The target was tRNA(adenine(34)) deaminase from Haloquadratum walsbyi, an enzyme that converts adenosine to inosine in the tRNA anticodon.

Target sequence: MIDSKFDTFDHEMHMQEALKLARESAARGDEPFGSVLVRDDTVVMRESNHEITESDIRRHPELHLAYRACQAYDSDERAEMVMYTTTEPCPMCAGGMVTAGFDSTVYSVGSDEIAEFTGNEPSVRSANILDGITEITGPLLNDEGRQVHEEYNW

Starting 71-residue minibinder: GEEDDDGDNEERFEALVEAIELAIERYKEDGDDDLKFEPFDIAIQIHQNNFSPEQKLELFDLIKEFRRLSQ

Computed backbone of the complex, before any changes:
């Protein structure tokens, strides 16, 4: 259940934008992942995955947004933000998000579900890594998120 | 015979623990870390090593401790 203090946010609209970014990644030749950062119901940053086409593991969208947000906003500002991301952050990205300290993250497809497509399930879940830092909630728009992966054809 | 990859993994784990603990100690002493401590780089290093779930959680808990002190 998404934290009630964000009840006025248009969660589905923001996840739809993250899903659009995931499809843009797929069209470019990257794996289909997308993320947005939202403050006061307004998207303030966006990333699509560029790991393959830029040969850079830092370009996972969650990790890159965490890094960029630390450069652009102070900790109090980041603590008012919600990340909407198409896939539950992997342990690497969740580790970077510890430093960023977003209030909440909402995902469309969980790590257990992504394993159905990729064959890889992480040994540690993002909620365990981010416990006490960032609330992890999902799934949201799960059918749409899964369809992105079905179309990508892993 | 000699130990396999577990020996190398344990050395890398201990090195990361020591790096983070040193950053925490330096920050407690004077709020400054003259060892180029970069939490994002540590998260990447954790990903690139074959650590157990328990080792990963311990390392991430240390990163959380540093964040708590330094924010």
């Amino acid at each position: 259940m998404i934290d009630s203090k964000f009840d006025t946010f248009d969660h589905e609209m923001h996840m739809q934008e993250a899903l659009k970014l995931a499809r843009e990644s797929a069209a470019r030749g990257d794996e289909p992942f997308g993320s947005v950062l939202v403050r006061d119901d307004t998207v303030v940053m966006r990333e699509s995955n560029h790991e393959i086409t830029e040969s850079d593991i830092r370009r996972h969208p969650e990790l890159h947004l965490a890094y960029r947000a630390c450069q652009a906003y102070d900790s109090d500002e980041r603590a008012e933000m919600v990340m909407y991301t198409t896939t539950e952050p992997c342990p690497m990205c969740a580790g970077g998000m510890v430093t960023a300290g977003f209030d909440s993250t909402v995902y469309s497809v969980g790590s257990d579900e992504i394993a159905e497509f990729t064959g890889n399930e992480p040994s540690v879940r993002s909620a365990n890594i981010l416990d006490g830092i960032t609330e992890i909630t999902g799934p949201l728009l799960n059918d749409e998120g899964r369809q992105v992966h079905e179309e990508y054809n892993w | 015979g000699e130990e396999d990859d577990d020996g190398d993994n344990e050395e890398r784990f201990e090195a990361l623990v020591e790096a983070i603990e040193l950053a925490i100690e330096r920050y407690k002493e004077d709020g400054d870390d003259d060892l180029k401590f970069e939490p994002f780089d540590i998260a990447i290093q954790i990903h690139q090593n074959n650590f157990s779930p328990e080792q990963k959680l311990e390392l991430f808990d240390l990163i959380k401790e540093f964040r708590r002190l330094s924010q």

The site was a largely helical surface. Binder helix 2 lay against target R58, L63, Y67, C70 and M92, while helix 3 covered target V98, V124, I129 and I133, and both approached target G95. All structures and binding effects were computed from modelled interfaces, and none was measured.

Round 1 tested P53->A, at a binder proline that grazed target S123 and V124. Its predicted effect was to leave binding about as it was. The alanine rested against target S123, suggesting a peripheral position with little need for proline. The starting design remained the current lead.

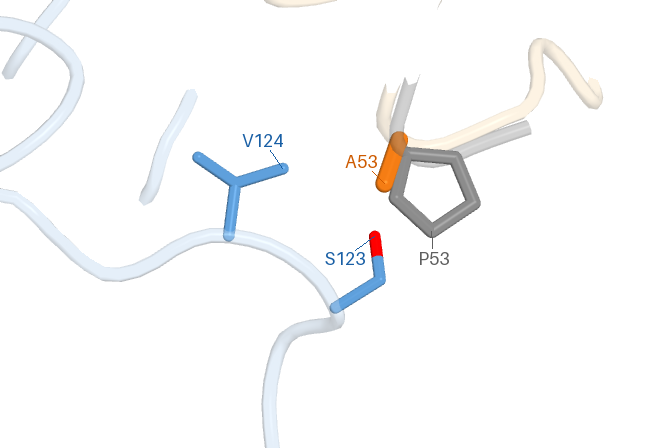
P53->A beside target S123 and V124, with the old side chain gray, the new one orange and target residues blue. The close-ups each come from a single predicted structure, whose polar contacts are dashed; the text follows the consensus of the predictions, so the two can differ.

Round 2 combined F40->E and R67->L. Binder F40 sat among target L63, A66, Y67, C70, G96 and T99, and binder R67 touched target V98 and I133 and hydrogen-bonded to the V98 backbone. Introducing the pair sharply decreased predicted affinity, and it was dropped. The glutamate formed a salt bridge with target R58 but abandoned much of the ring's patch, and the leucine lost the hydrogen bond. Either loss could have contributed.

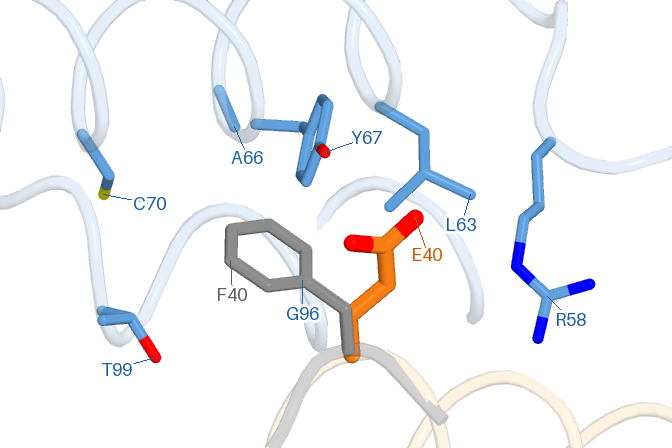
F40->E with target R58, L63, A66, Y67, C70, G96 and T99.

Round 3 made I63->F, where the binder isoleucine touched target V98. The mutation compromised predicted affinity and was not kept. The ring reached target G95 as well as V98, so the contacts did not explain the decline.

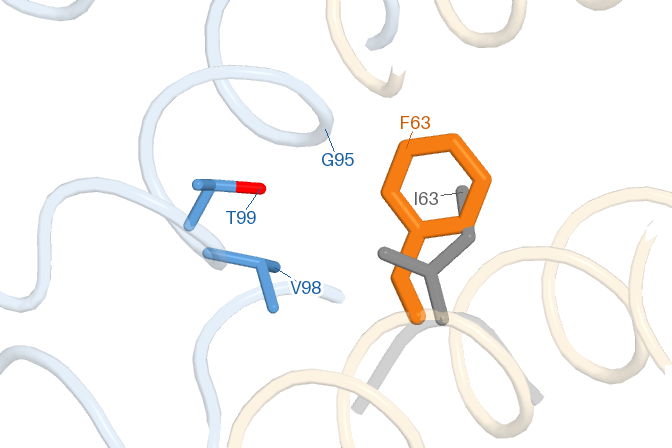
I63->F with target G95, V98 and T99.

Round 4 paired F40->L with F60->L, replacing the binder ring beside target Y67 and another that lay on target P91, G95 and I129. Given both, the model expected greatly diminished binding, and the lead stood. No reliable bound arrangement emerged. Leucine is hydrophobic but smaller and not flat, so one or both sites probably needed a ring's broad surface.

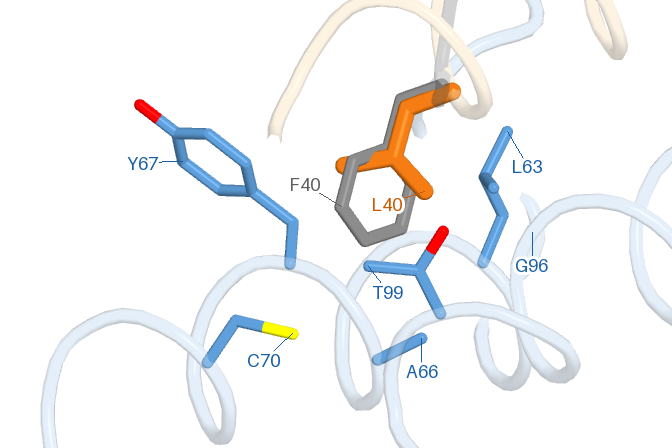
F40->L with target L63, A66, Y67, C70, G96 and T99.

Round 5 tested I44->L and P53->I. Binder I44 touched target R58, L63 and M92, and P53 lay at the margin by target S123 and V124. The predicted effect on binding was negligible, and neither was retained. The leucine kept only target R58, while the isoleucine met S123. Binder F37 newly engaged target Y67, C70 and Q71, perhaps offsetting the losses.

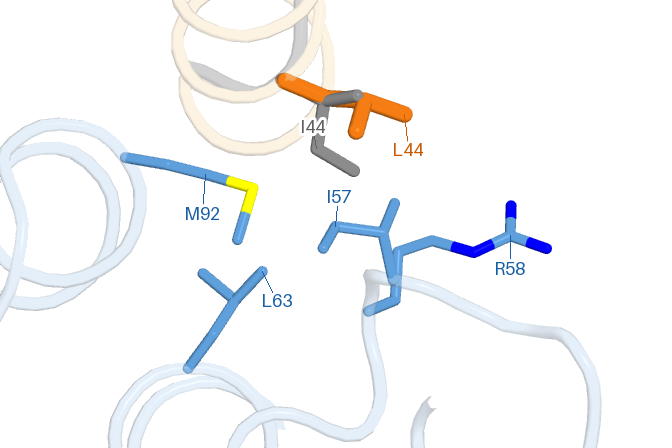
I44->L with target I57, R58, L63 and M92.

Round 6 combined K56->S and F60->K. Binder K56 skimmed target S123 and V124, and F60 covered target P91, G95 and I129. Introducing them greatly decreased predicted affinity, and both were discarded. The model could not place the binder with confidence. A charge on the ring's nonpolar patch was the likelier cause, although it was not tested alone.

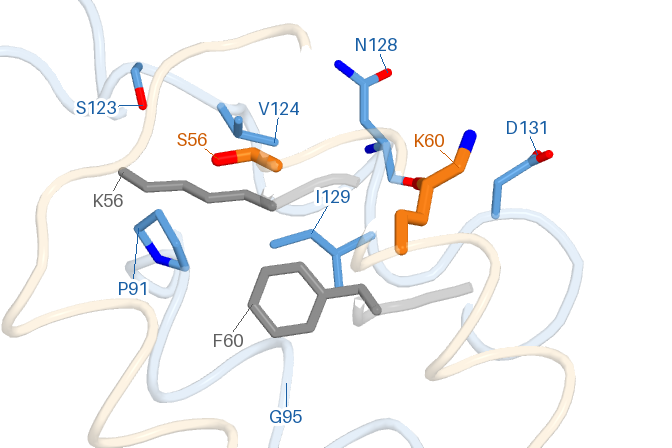
F60->K and K56->S with target P91, G95, S123, V124, N128, I129 and D131.

Round 7 made D41->R, at the binder's salt bridge to target R58, and F60->Y, at the ring over target P91, G95 and I129. The mutations spared predicted affinity but did not displace the lead. The arginine found no stable partner, whereas the tyrosine preserved the ring's packing and hydrogen-bonded to the target P91 backbone. A loss and a gain may have cancelled, or both may have been minor.

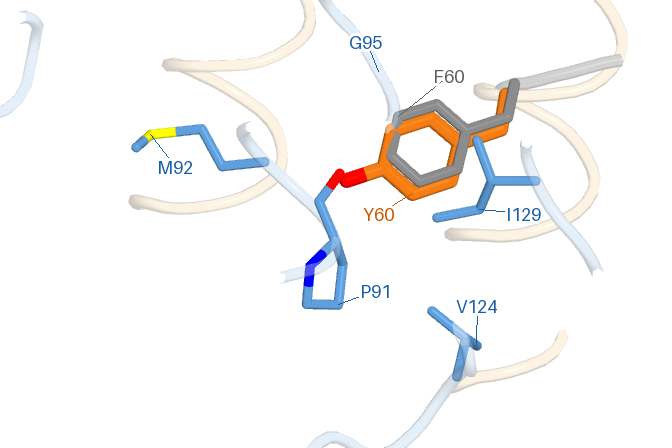
F60->Y with target P91, M92, G95, V124 and I129.

Round 8 joined F60->Y, at that same ring, to P39->L, where the binder proline brushed target T99. Given this pair, the model expected improved binding, and the variant became the current lead. The tyrosine again bonded to the target P91 backbone, and the leucine still only brushed T99. Nearby, binder K36 gained target C70 and T99, and binder F37 gained target Y67. Removing a proline may have let helix 2 settle closer, but neither mutation could be credited alone.

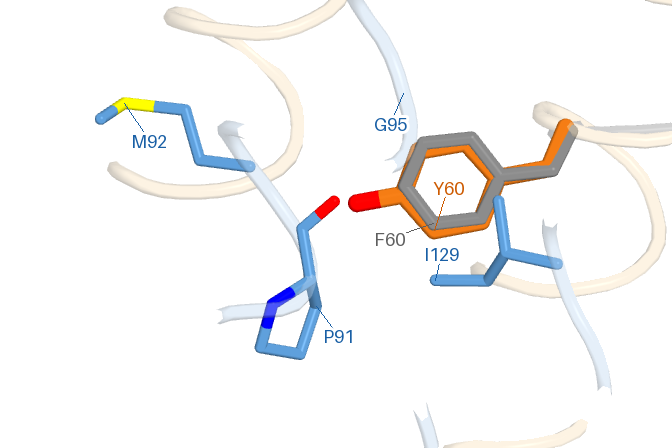
F60->Y with target P91, M92, G95 and I129.

Round 9 tested F37->L and Y60->R. Binder F37 lay on target Y67, C70 and Q71, and Y60 on target P91, G95 and I129. Their predicted effect was to weaken binding severely, and they were set aside. No dependable complex was obtained. As in rounds 4 and 6, a large loss accompanied removal of the ring at binder position 60, though always alongside another mutation.

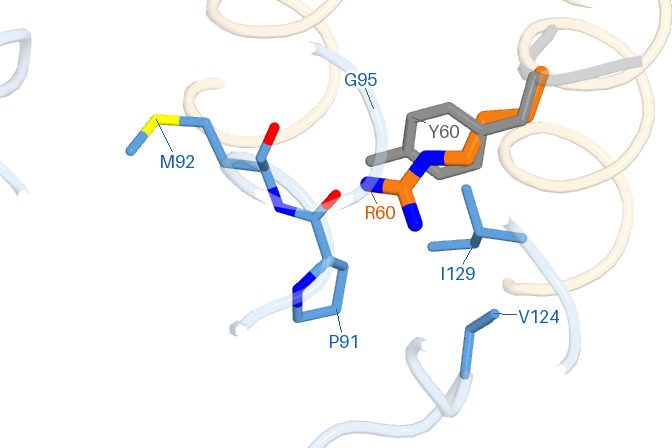
Y60->R, overlaid on the current lead's pose, with target P91, M92, G95, V124 and I129.

Round 10 made K64->L. The binder lysine lay along target V98 and I133 and hydrogen-bonded to the backbone of target I129 and D131. Introducing leucine decreased predicted affinity, so the lysine stayed. Packing persisted but the hydrogen bonds vanished, suggesting that the site needed lysine's amino tip as well as its nonpolar stem.

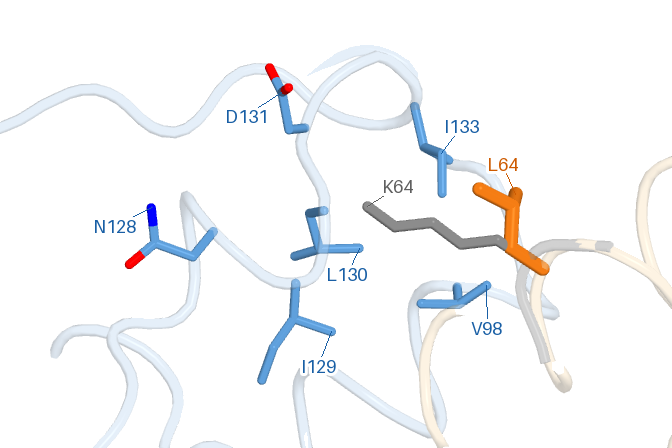
K64->L with target V98, N128, I129, L130, D131 and I133.

Round 11 applied I63->F, at the binder isoleucine touching target V98, to the lead carrying L39 and Y60. The mutation boosted predicted affinity and was carried forward. The ring again spanned target G95 and V98, and binder L57 gained target N128 and I129, although binder Y60 lost target P91 and binder R67 neared the like-charged target R78. Glycine leaves room for a flat ring, but the same ring contacts arose in round 3, so the benefit apparently depended on the earlier mutations.

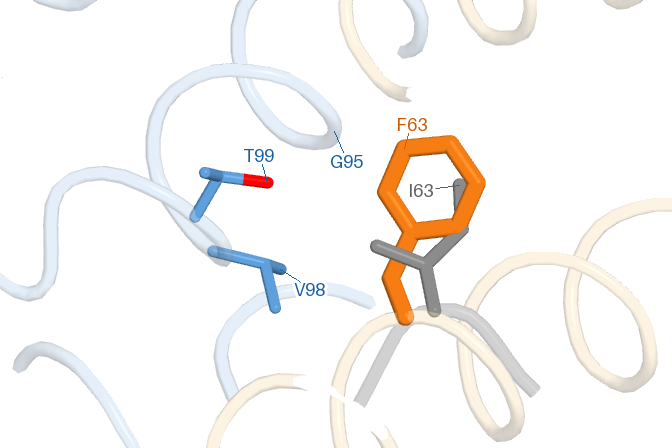
I63->F with target G95, V98 and T99.

Round 12 paired F13->S, at a binder helix 1 residue with no lasting target contact, with P53->A, at the fringe near target S123 and V124. Given these, the model expected essentially unaltered binding, and the lead was kept. Neither replacement gained a partner, consistent with both lying outside the interface core.

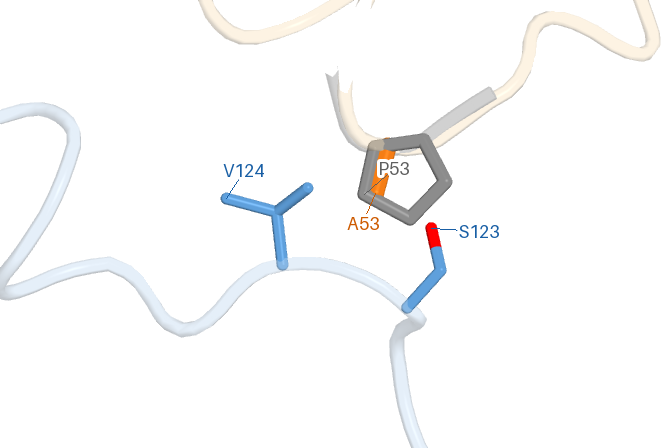
P53->A with target S123 and V124.

Round 13 tested I44->V and S52->N. Binder I44 now touched target I57, R58 and M92, while binder loop residue S52 had no regular partner. Their predicted effect was to leave binding much the same, and neither was adopted. The valine held the same contacts and the asparagine made none, so isoleucine's extra carbon seemed dispensable.

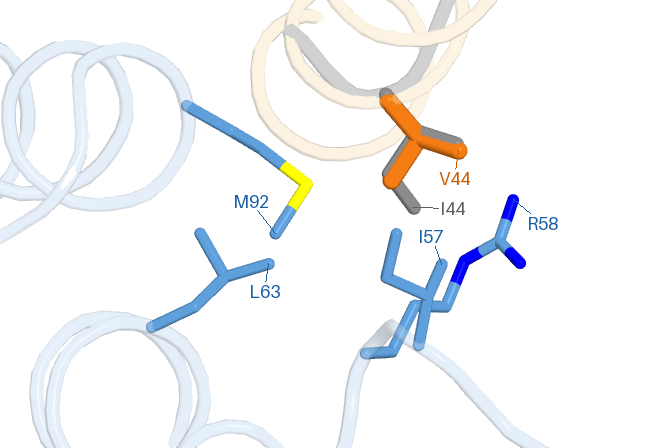
I44->V with target I57, R58, L63 and M92.

Round 14 made K56->L, at a binder lysine now hydrogen-bonded to target S123. Introducing it left predicted affinity about unchanged, and the lead stood. The leucine leaned on target V124 instead, apparently trading one modest contact for another.

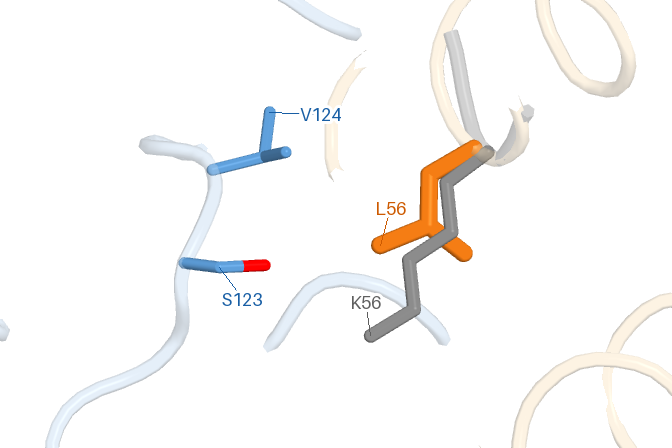
K56->L with target S123 and V124.

Round 15 combined K36->Q and L57->M. Binder K36 touched target C70 and T99, and binder L57 touched target V124, N128 and I129. The mutations spared predicted affinity and were not taken up. Both replacements kept the same partners, suggesting that neither the lysine's charge nor the leucine's exact shape was essential.

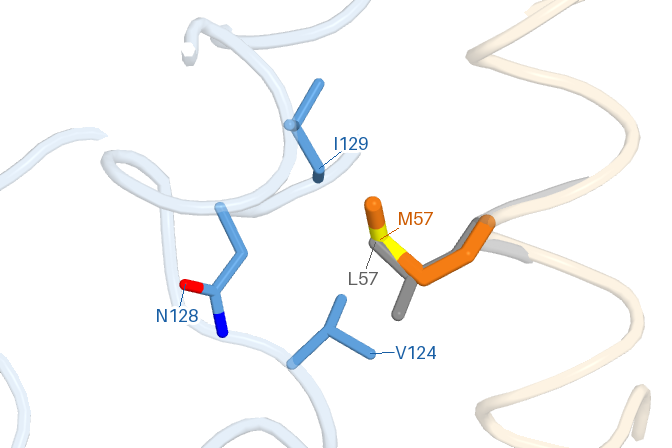
L57->M with target V124, N128 and I129.

Round 16 brought together K36->Q, beside target C70 and T99, and I44->V, beside target I57, R58 and M92. Given both, the model expected roughly unaltered binding, and the lead did not change. The glutamine exchanged target T99 for a hydrogen bond to target R78, and the valine lost target M92. Both positions again appeared tolerant of conservative changes.

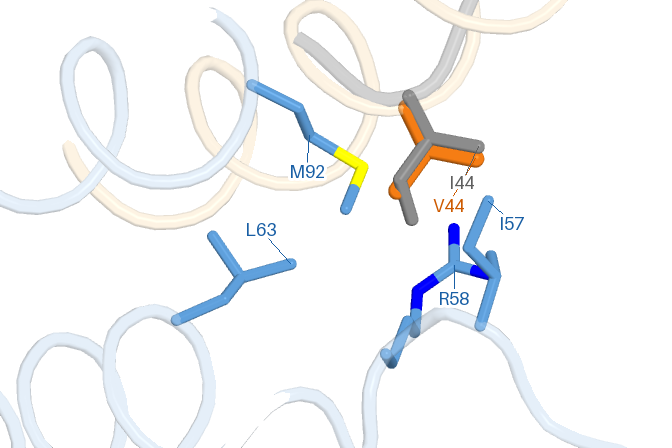
I44->V with target I57, R58, L63 and M92.

Round 17 tested K36->W alone, at the binder lysine against target C70 and T99. Its predicted effect was to weaken binding, and it was dropped. The tryptophan left target T99 for Y67, C70 and Q71, the patch used by binder F37. Since glutamine had been tolerated, crowding seemed a likelier cause than loss of charge.

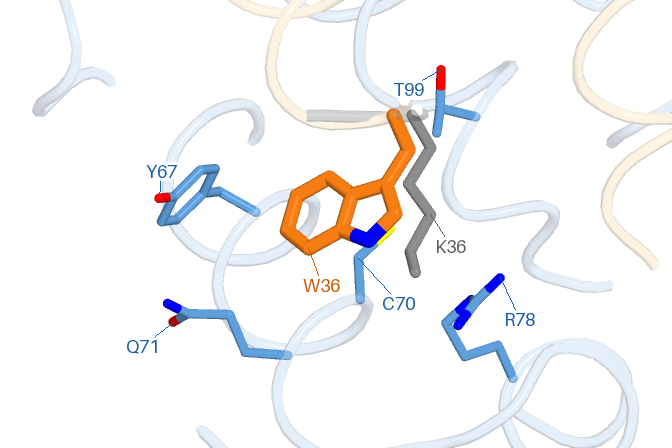
K36->W with target Y67, C70, Q71, R78 and T99.

Round 18 paired K36->V, beside target C70 and T99, with F37->E, at the binder ring on target Y67, C70 and Q71. Introducing them sharply decreased predicted affinity, and neither was kept. The valine touched target Y67 and C70, the glutamate only hydrogen-bonded to Y67, and binder D41 lost its salt bridge. Losing the ring's packing was a plausible cause, but the valine may have contributed.

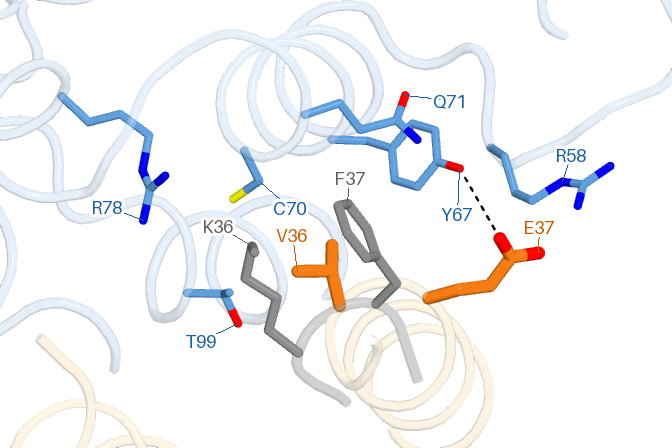
K36->V and F37->E with target R58, Y67, C70, Q71, R78 and T99.

The best design overall was that of round 11, carrying P39->L, F60->Y and I63->F. Its interface was confidently modelled, and its predicted binding was far better than the starting design's.

Final sequence: GEEDDDGDNEERFEALVEAIELAIERYKEDGDDDLKFELFDIAIQIHQNNFSPEQKLELYDLFKEFRRLSQ

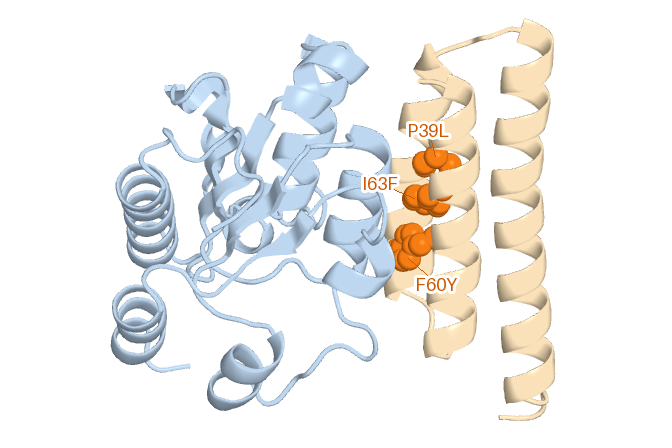
The final complex, with the target pale blue, the binder pale orange and side chains that differ from the start as orange spheres.

For this target, the predictions favored aromatic binder residues on the nonpolar surface: F37 and F40 around target Y67 and C70, and Y60 over target G95 and I129. Phenylalanine at binder position 63, over target G95 and V98, was favored only once L39 and Y60 were present. Binder position 64 preferred lysine, which could both pack and bond to the target backbone. Medium hydrophobic side chains suited binder positions 44 and 57, lysine or glutamine suited 36, and the edge positions 53 and 56 were permissive. The predictions argued against tryptophan at binder position 36, leucine at 64, and charged or smaller replacements for the rings at 37, 40 and 60, although the evidence for those replacements came only from paired mutations.